Q: The target is a histidine kinase from Halobacillus, with this sequence: MKETMKTPAGEIIHMYETMLHDLSYDLHERYSHLLTGLLHQLEQEGGSSKSALLLTHIIDDMRSKSNESTPLSLAERGAIPAIKQFSKEIENRFGVTVRLLTERGTFYMDSRILFRMVQQTILLIVEKADTNAIDIHIKEESVSFQFLSPHEQMDVDEKGFLRFIQKRTGMELKIESRSGQWFWIYLKKRGYEGDFHRDR

The starting binder is a nanobody, numbered sequentially along its chain: QVQLVEYGGGSVQAGGYLRLSCVASGSDFDINPFGWYRQAPGKERELVASILRFSSTLYADSVKGRFTISRDNAKNTVYLQMNSLKPEDTAVYYCAAFRPEPEIKEYWGQGTQVTVSS

Structure prediction before any mutation:
């Protein structure tokens, strides 16, 4: 009953508003103090070069934060280029290699939903798994993530992002591990039993 | 039905080397991961090394720096290069292959004997 009023567009707006809120909080708490410092500098120096350097630093920091939230390539070229751009940033910052395998066809939901699902799942794995590589396989109706961990444990909050995505999109979520410290996170279209019987 | 056949076992003196291979046949689905396991007499089977499709690896502490796992995805074949072998490495070595989708299934080979004499 409650879920019948939700749409894919509603899910995108909610996720995007959450990201904007986090960015807005950072701007308010961190960059408000920097802007106040800039005003003080301008009052003391009458518009000196120190004020220009501070402003440049603030602008550069805001640009970096914006790219981490929403790569330009998402709007221009879609989810796959945006995932590749985000993955390069992850490798540079955390030393985690992301390997992406895609199939012919387009993921069945909006590309912004796909990007956010992949982005947030990568961030969860980087935070929790102490892994050096993530294998991602994107199909028309599913996304899977596979990785190895030296510790066997992955504490996934059941009220966290993956459960939020599951509820908002209606996708089936599976999270499994095996004794070789192999981990698997799988998101697929609801009602889809598997495609290997249909590959004939 | 996936079938696994191990090759390359045998006897070697301590300090020697062997290369194992394992060929998966009988299916066109992706295998991810492959693993090598071993079982010594009177002991439980243990993981030796595991490898994902795109070459991410994990090794048991006892073999790090001496063993190297690799795979050829086009041939559905996994390899284990074993250098600086010790008598403690004596075991039956089993290849394992996993199908991750739509449900995880495990496939095991019959094993190949590796004997390291002092």
């Amino acid at each position: 009953m409650k879920e019948t009023m939700k749409t894919p567009a509603g899910e995108i707006i909610h996720m995007y508003e959450t990201m904007l809120h986090d960015l807005s909080y950072d701007l308010h708490e961190r960059y408000s103090h920097l802007l106040t410092g800039l005003l003080h500098q301008l009052e003391q120096e009458g518009g000196s070069s120190k004020s220009a350097l501070l402003l440049t630093h603030i602008i550069d920091d805001m640009r970096s934060k914006s790219n981490e939230s929403t790569p330009l390539s998402l709007a221009e070229r879609g989810a796959i280029p945006a995932i590749k751009q985000f993955s390069k940033e992850i490798e540079n910052r955390f030393g985690v290699t992301v390997r992406l395998l895609t199939e012919r066809g387009t993921f069945y939901m909006d590309s912004r939903i796909l990007f956010r699902m992949v982005q947030q799942t990568i961030l969860l794995i980087v935070e929790k798994a102490d892994t050096n590589a993530i294998d991602i396989h994107i199909k028309e109706e599913s996304v899977s993530f596979q990785f190895l961990s030296p510790h066997e444990q992955m504490d996934v909050d059941e009220k966290g992002f993956l459960r939020f995505i599951q509820k908002r999109t209606g996708m089936e979520l599976k999270i499994e591990s095996r004794s070789g410290q192999w981990f698997w996170i799988y998101l697929k279209k609801r009602g889809y039993e598997g495609d290997f019987h249909r590959d004939r | 039905q996936v079938q696994l056949v191990e090759y390359g076992g045998g006897s070697v003196q301590a300090g020697g080397y062997l290369r194992l291979s394992c060929v998966a046949s009988g299916s066109d689905f992706d295998i991810n991961p492959f693993g090598w396991y071993r079982q010594a007499p009177g002991k439980e089977r243990e993981l030796v090394a595991s490898i994902l499709r795109f070459s991410s690896t994990l090794y048991a502490d006892s073999v790090k720096g001496r063993f190297t796992i690799s795979r050829d995805n086009a041939k559905n074949t996994v390899y284990l290069q074993m250098n600086s072998l010790k008598p403690e490495d004596t075991a039956v070595y089993y290849c394992a292959a996993f199908r991750p989708e739509p449900e995880i299934k495990e496939y095991w080979g019959q094993g190949t004997q590796v004997t390291v004499s002092s």

A: All the structures and binding outcomes here are computed predictions, not measurements.

Q: The first trial is S56→G in the binder's CDR2, where serine only grazes target N132, A133 and L148. Is this variant a poorer binder?

A: No, it is predicted to be a far better one, and it becomes the working design. Glycine grazes the same residues, while binder L52 gains packing on target A133. Glycine's backbone freedom may help the loop settle.

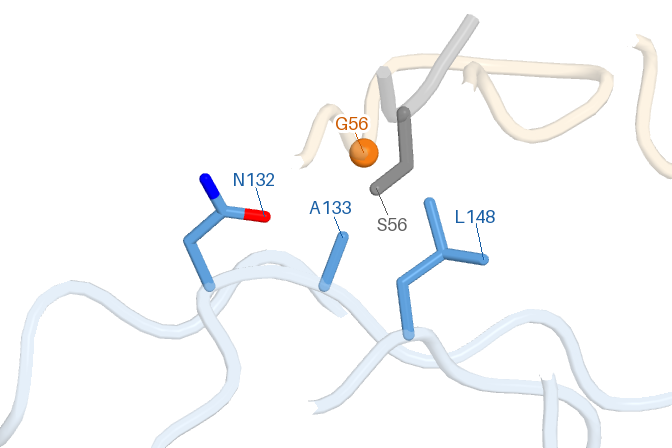
S56→G beside target N132, A133 and L148, with the old side chain gray, the new residue orange and the target's residues blue. The close-ups each come from a single predicted structure, whose polar contacts are dashed; some don't hold up in repeat predictions, and the text doesn't count them.

Q: Binder R53 has a backbone hydrogen bond to target D135, F98 rests on target R178, and P102 has no steady partner. Would R53→L + F98→I + P102→E hurt binding?

A: Yes, it's predicted to hurt, so the working design stands. I98 adds target W182, and E102 bonds to target K174 and K188. However, L53 loses the backbone bond, and binder E101 loses its salt bridge to target K139. The losses may outweigh the gains, but no single replacement can be blamed.

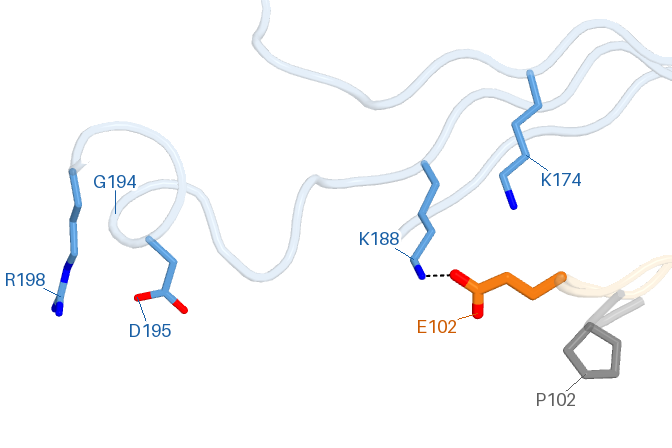
P102→E with nearby target residues, including K174 and K188.

Q: In CDR3, I104 lies against target E176, R178, W182 and W184. Could I104→P weaken the interaction?

A: Unlikely; predicted binding stays similar, and the working design is unchanged. Proline retains only W184, and binder E106 trades its salt bridge with target R178 for packing. New contact between binder F98 and target W182 may compensate.

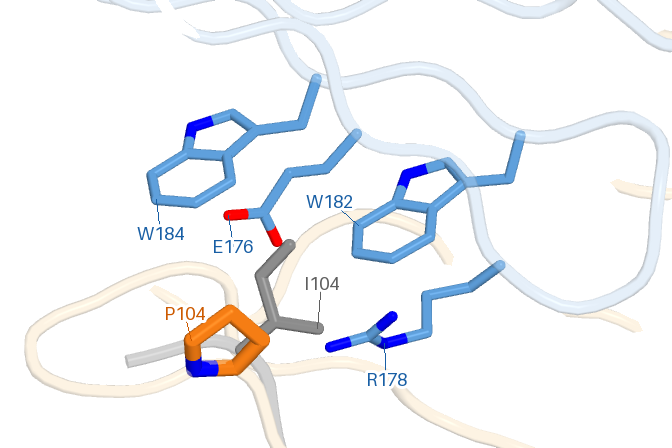
I104→P with target E176, R178, W182 and W184.

Q: Binder L58 covers target L148, S149, P150 and Q181, while P102 has no lasting contact. Is L58→D + P102→Y predicted to bind more strongly?

A: No, it appears to bind far more weakly and is discarded. No reliable bound arrangement emerges. Putting a charge against a largely nonpolar patch is a plausible cause, though the tyrosine could contribute.

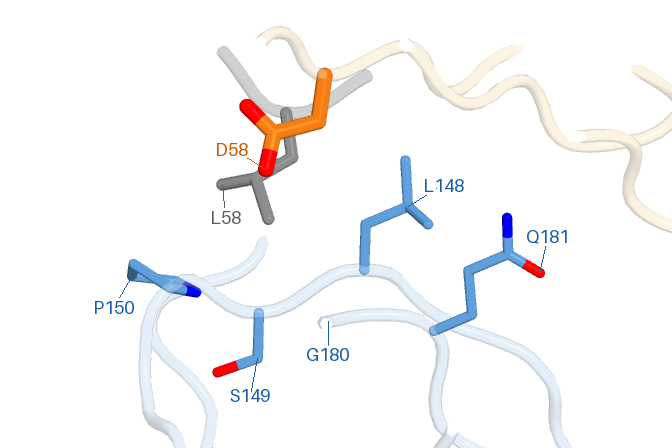
L58→D with target L148, S149, P150, G180 and Q181.

Q: E106 in CDR3 forms a salt bridge with target R178. Is E106→D expected to enhance or reduce affinity?

A: It is expected to reduce it, so glutamate stays. The bridge survives, but the binder shifts: its P100 leaves target Q146 and W182, and its E101 loses a hydrogen bond to target S144. The shorter side chain may pull the loop out of place.

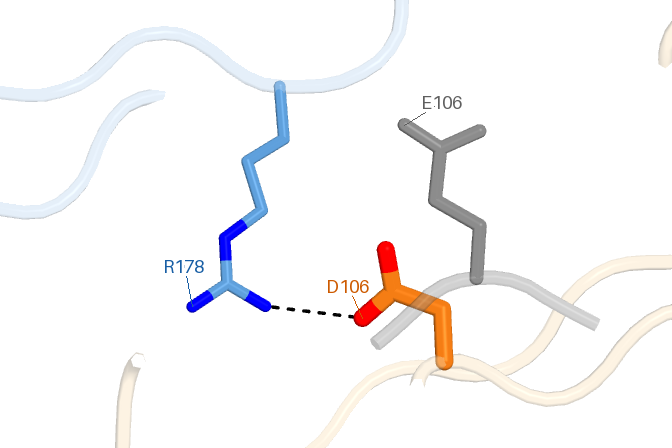
E106→D beside target R178.

Q: F54 in CDR2 sits against target R99 and D135, and F98 in CDR3 against target R178. Would you keep F54→L + F98→I or drop it?

A: Keep it; predicted binding improves, making this the working design. L54 holds both contacts and adds a backbone hydrogen bond to D135, while I98 reaches target W182 as well as R178. Smaller aliphatic side chains may fit better than the rings, though their separate effects are unknown.

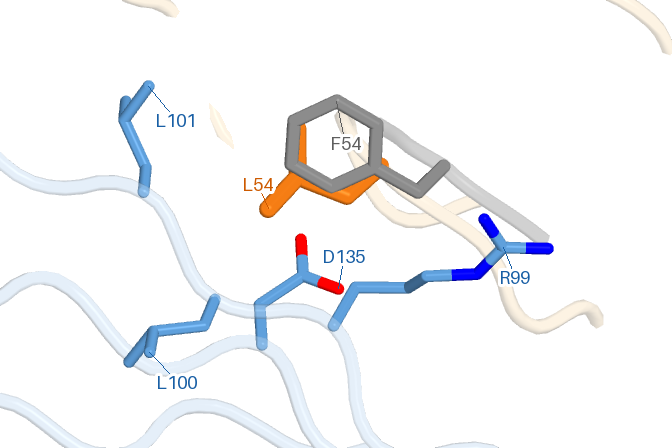
F54→L with target R99, L100, L101 and D135.

Q: In CDR1, N32 hydrogen-bonds to target D135 and Q146, and P33 rests on target L148 and W182. Binder S55 has a backbone bond to D135. Is N32→Y + P33→I + S55→Q a poorer binder?

A: Yes, it is predicted to be far poorer and is not carried forward. There is no dependable complex to inspect. Bulkier residues may disrupt CDR1's hydrogen bonds and close fit.

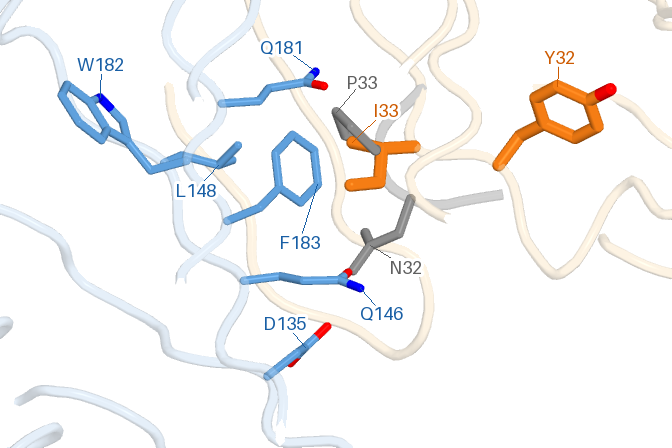
P33→I and N32→Y with target residues including D135, Q146, L148 and W182.

Q: Binder F34 has no steady contact, S55 has that bond to target D135, and I104 meets target E176, R178, W182 and W184. Would F34→M + S55→G + I104→P hurt binding?

A: No, it's predicted to help, and this becomes the working design. M34 and G55 make no steady contact. P104 keeps isoleucine's partners and adds a backbone bond to R178, while target K174 gains a backbone bond to binder P102 and a salt bridge to binder E103. Since I104→P alone is neutral in an earlier design, any benefit from it probably depends on other replacements.

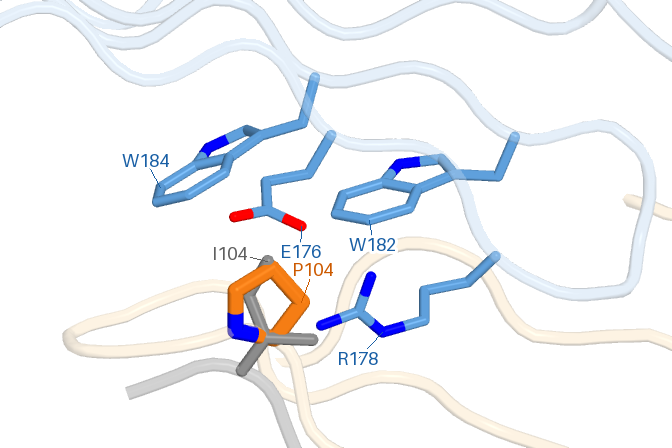
I104→P among target E176, R178, W182 and W184.

Q: Binder P33 touches target L148 and W182, while R53 and P102 have backbone bonds to target D135 and K174, respectively. Could P33→M + R53→L + P102→E weaken the interaction?

A: Unlikely; modelled binding is similar, so the working design stands. M33 lies on target G180 and W182, L53 loses its bond, and E102 adds a salt bridge to target K188. Gains and losses seem to cancel.

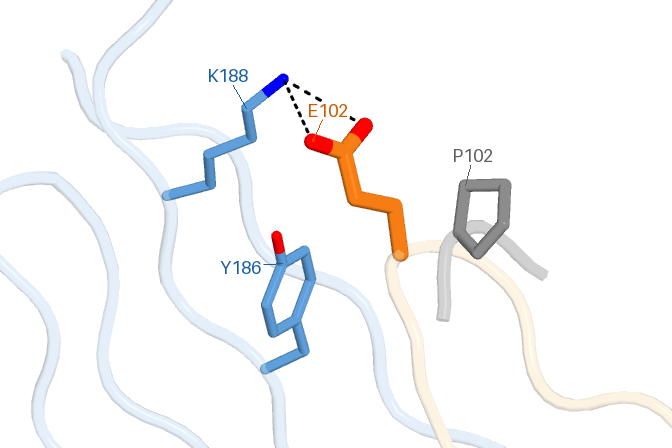
P102→E with target Y186 and K188.

Q: Is P102→S, at the CDR3 proline with the backbone bond to target K174, predicted to bind more strongly?

A: No, it appears to bind more weakly, and proline stays. Serine only brushes target K174 and Y186, and neighboring binder E101 loses its hold on target K139 and Y186. Proline's rigidity probably helps position that glutamate.

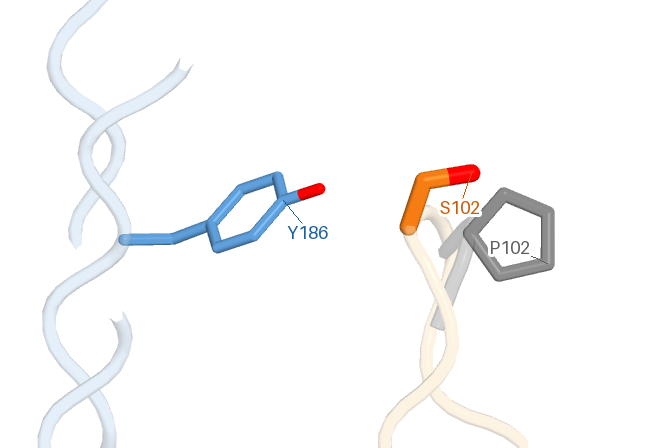
P102→S near target Y186.

Q: Binder E101 pairs with target K139 and leans on Y186. Binder P33 meets target L148 and W182, and P102 bonds to target K174. Is P33→M + E101→D + P102→E expected to enhance or reduce affinity?

A: A reduction is expected, so it is set aside. M33 contacts target Q146, W182 and W184. E102 bridges to target K188 but approaches the target's like-charged E172. D101 loses the K139 bridge, perhaps because aspartate is too short, although its effect isn't isolated.

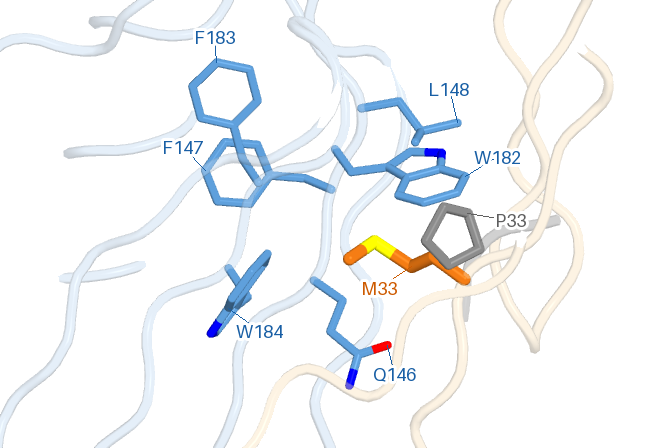
P33→M with target residues including Q146, L148, W182 and W184.

Q: K105 in CDR3 has no regular contact with the target. Would you keep K105→T or drop it?

A: Either way; predicted binding hardly shifts, and the working design retains lysine. Threonine finds no partner either, which likely explains the tolerance.

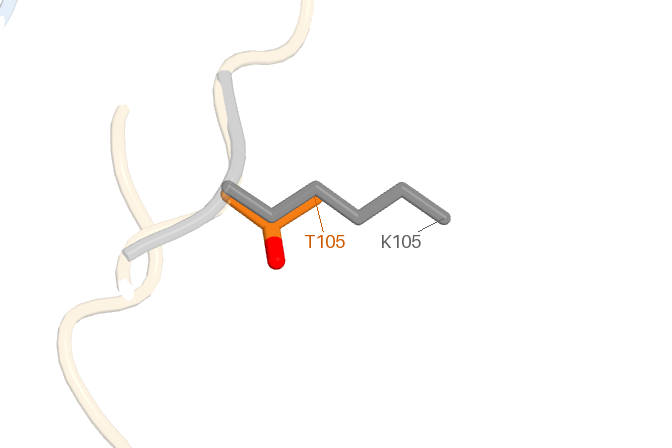
K105→T, with no target residue close enough to be drawn.

Q: Binder R53 and P102 make their backbone bonds to target D135 and K174. Is R53→L + P102→E a poorer binder?

A: Yes, it is modelled as poorer and is not adopted. Both bonds persist, and E102 bridges to target K188, yet binder E101 loses target K139 and Y186. As with serine, removing the proline may unsettle its neighbor. The neutral variant that also carries P33→M keeps the K139 bridge, which fits that reading.

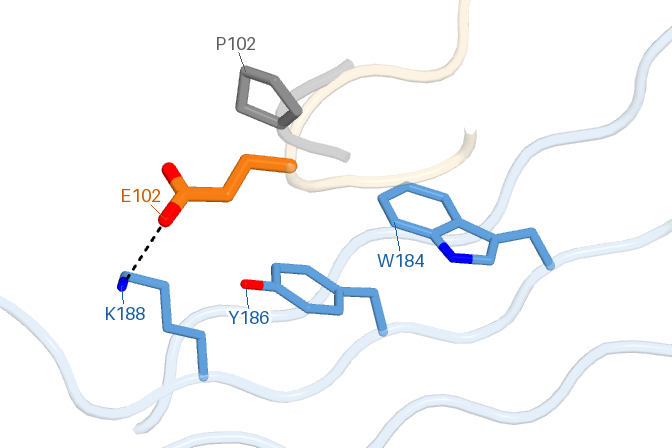
P102→E with target W184, Y186 and K188.

Q: Would R53→L alone hurt, given that position's backbone bond to target D135?

A: No, the prediction shows no real effect, and arginine stays. Leucine only skims target L101 and D135, while binder S50 gains a hydrogen bond to target G180. This points to P102→E as the likely liability in the preceding pair.

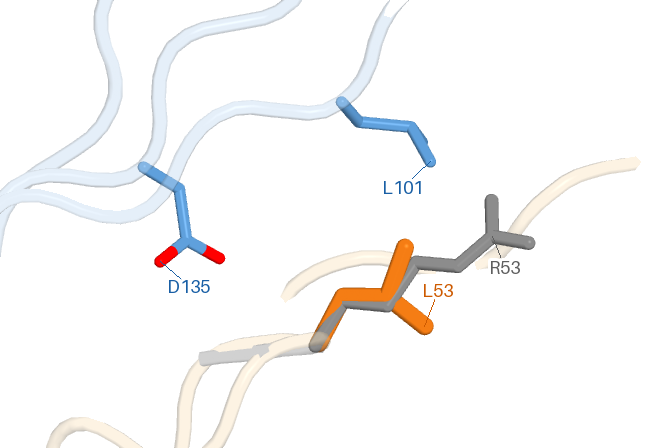
R53→L beside target L101 and D135.

Q: Binder P104 nestles among target E176, R178, W182 and W184, with a backbone bond to R178. Could P104→D weaken the interaction?

A: Yes, it is predicted to weaken it greatly, leaving no credible bound structure, so proline stays. Isoleucine and proline both offer nonpolar surface to the tryptophans, whereas aspartate probably buries a charge beside the acidic E176.

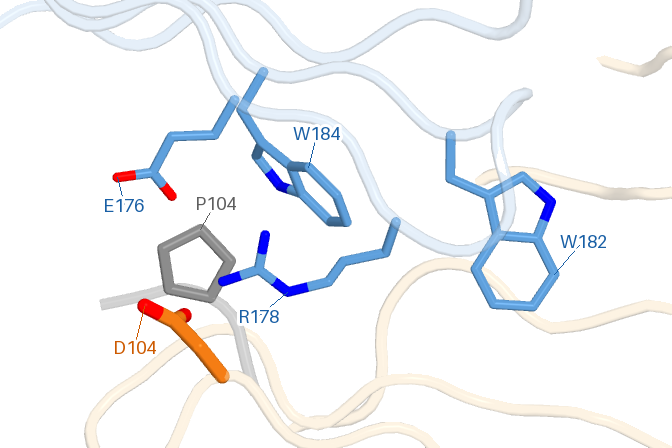
P104→D with target E176, R178, W182 and W184.

Q: P100 in CDR3 rests on target Q146, W182 and W184. Is P100→A predicted to bind more strongly?

A: No, it appears comparable, and the working design is unchanged. Alanine gives up Q146 but still touches both tryptophans, suggesting that a small nonpolar side chain is enough.

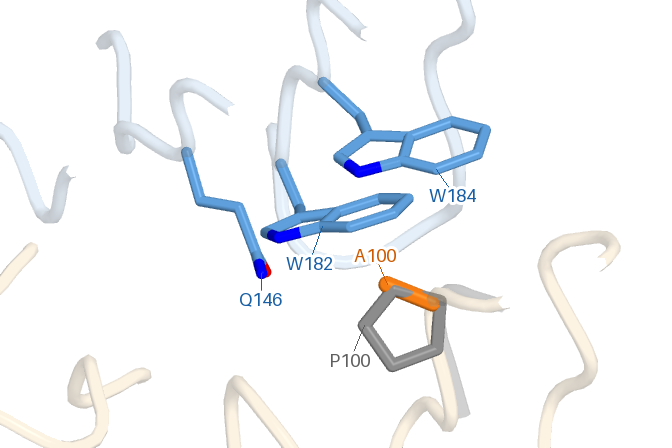
P100→A with target Q146, W182 and W184.

Q: Binder P33 lies on target L148 and W182, and G56 grazes target N132, A133 and L148. Binder E103 bridges to target K174 while sitting near target E176. Is P33→N + G56→S + E103→P expected to enhance or reduce affinity?

A: It is expected to reduce it sharply and is dropped. No trustworthy placement emerges. Undoing the favorable glycine is a likely contributor, though a polar residue at 33 and removal of the glutamate may also matter.

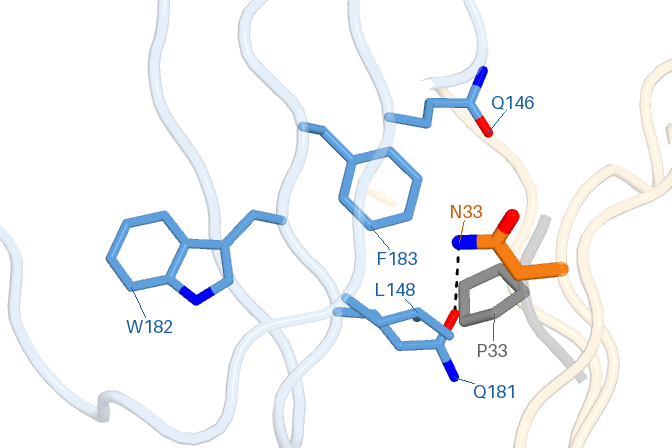
P33→N with target residues including Q146, L148 and W182.

Q: Which design comes out best overall?

A: The one carrying F34→M + F54→L + S55→G + S56→G + F98→I + I104→P. It has a confidently modelled interface and is predicted to bind far better than the start.

Its sequence is: QVQLVEYGGGSVQAGGYLRLSCVASGSDFDINPMGWYRQAPGKERELVASILRLGGTLYADSVKGRFTISRDNAKNTVYLQMNSLKPEDTAVYYCAAIRPEPEPKEYWGQGTQVTVSS

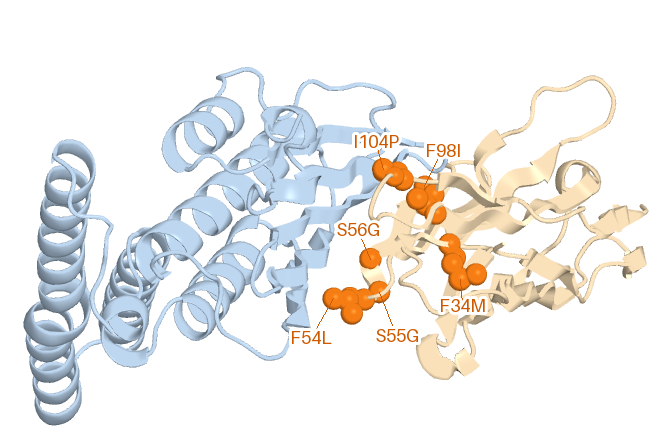
The whole final complex, with the target pale blue, the binder pale orange and side chains that differ from the start as orange spheres.

Q: What does this target want from a binder?

A: The predictions favor compact nonpolar side chains against its strands. Binder P33, I98, P100 and P104 gather around target W182, with the latter two also on W184, while binder L52 and L58 cover target L148. Glycine at binder position 56 gives the clearest individual gain. The other retained replacements earn their place only in groups.

Polar contacts surround this packing: binder N32 with target D135 and Q146, binder L54 through a backbone bond with D135, and binder E101, E103 and E106 with target K139, K174 and the R178 and S179 region, respectively. The predictions prefer glutamate's reach at 106, and possibly at 101, supported by proline at 102. Binder positions 53, 100 and 105 tolerate the single replacements tried.

They argue against aspartate at 104 and against trading the K139 salt bridge for one with target K188. With less certainty, because those replacements come in combinations, they also disfavor a charge at binder position 58 and added bulk at 32.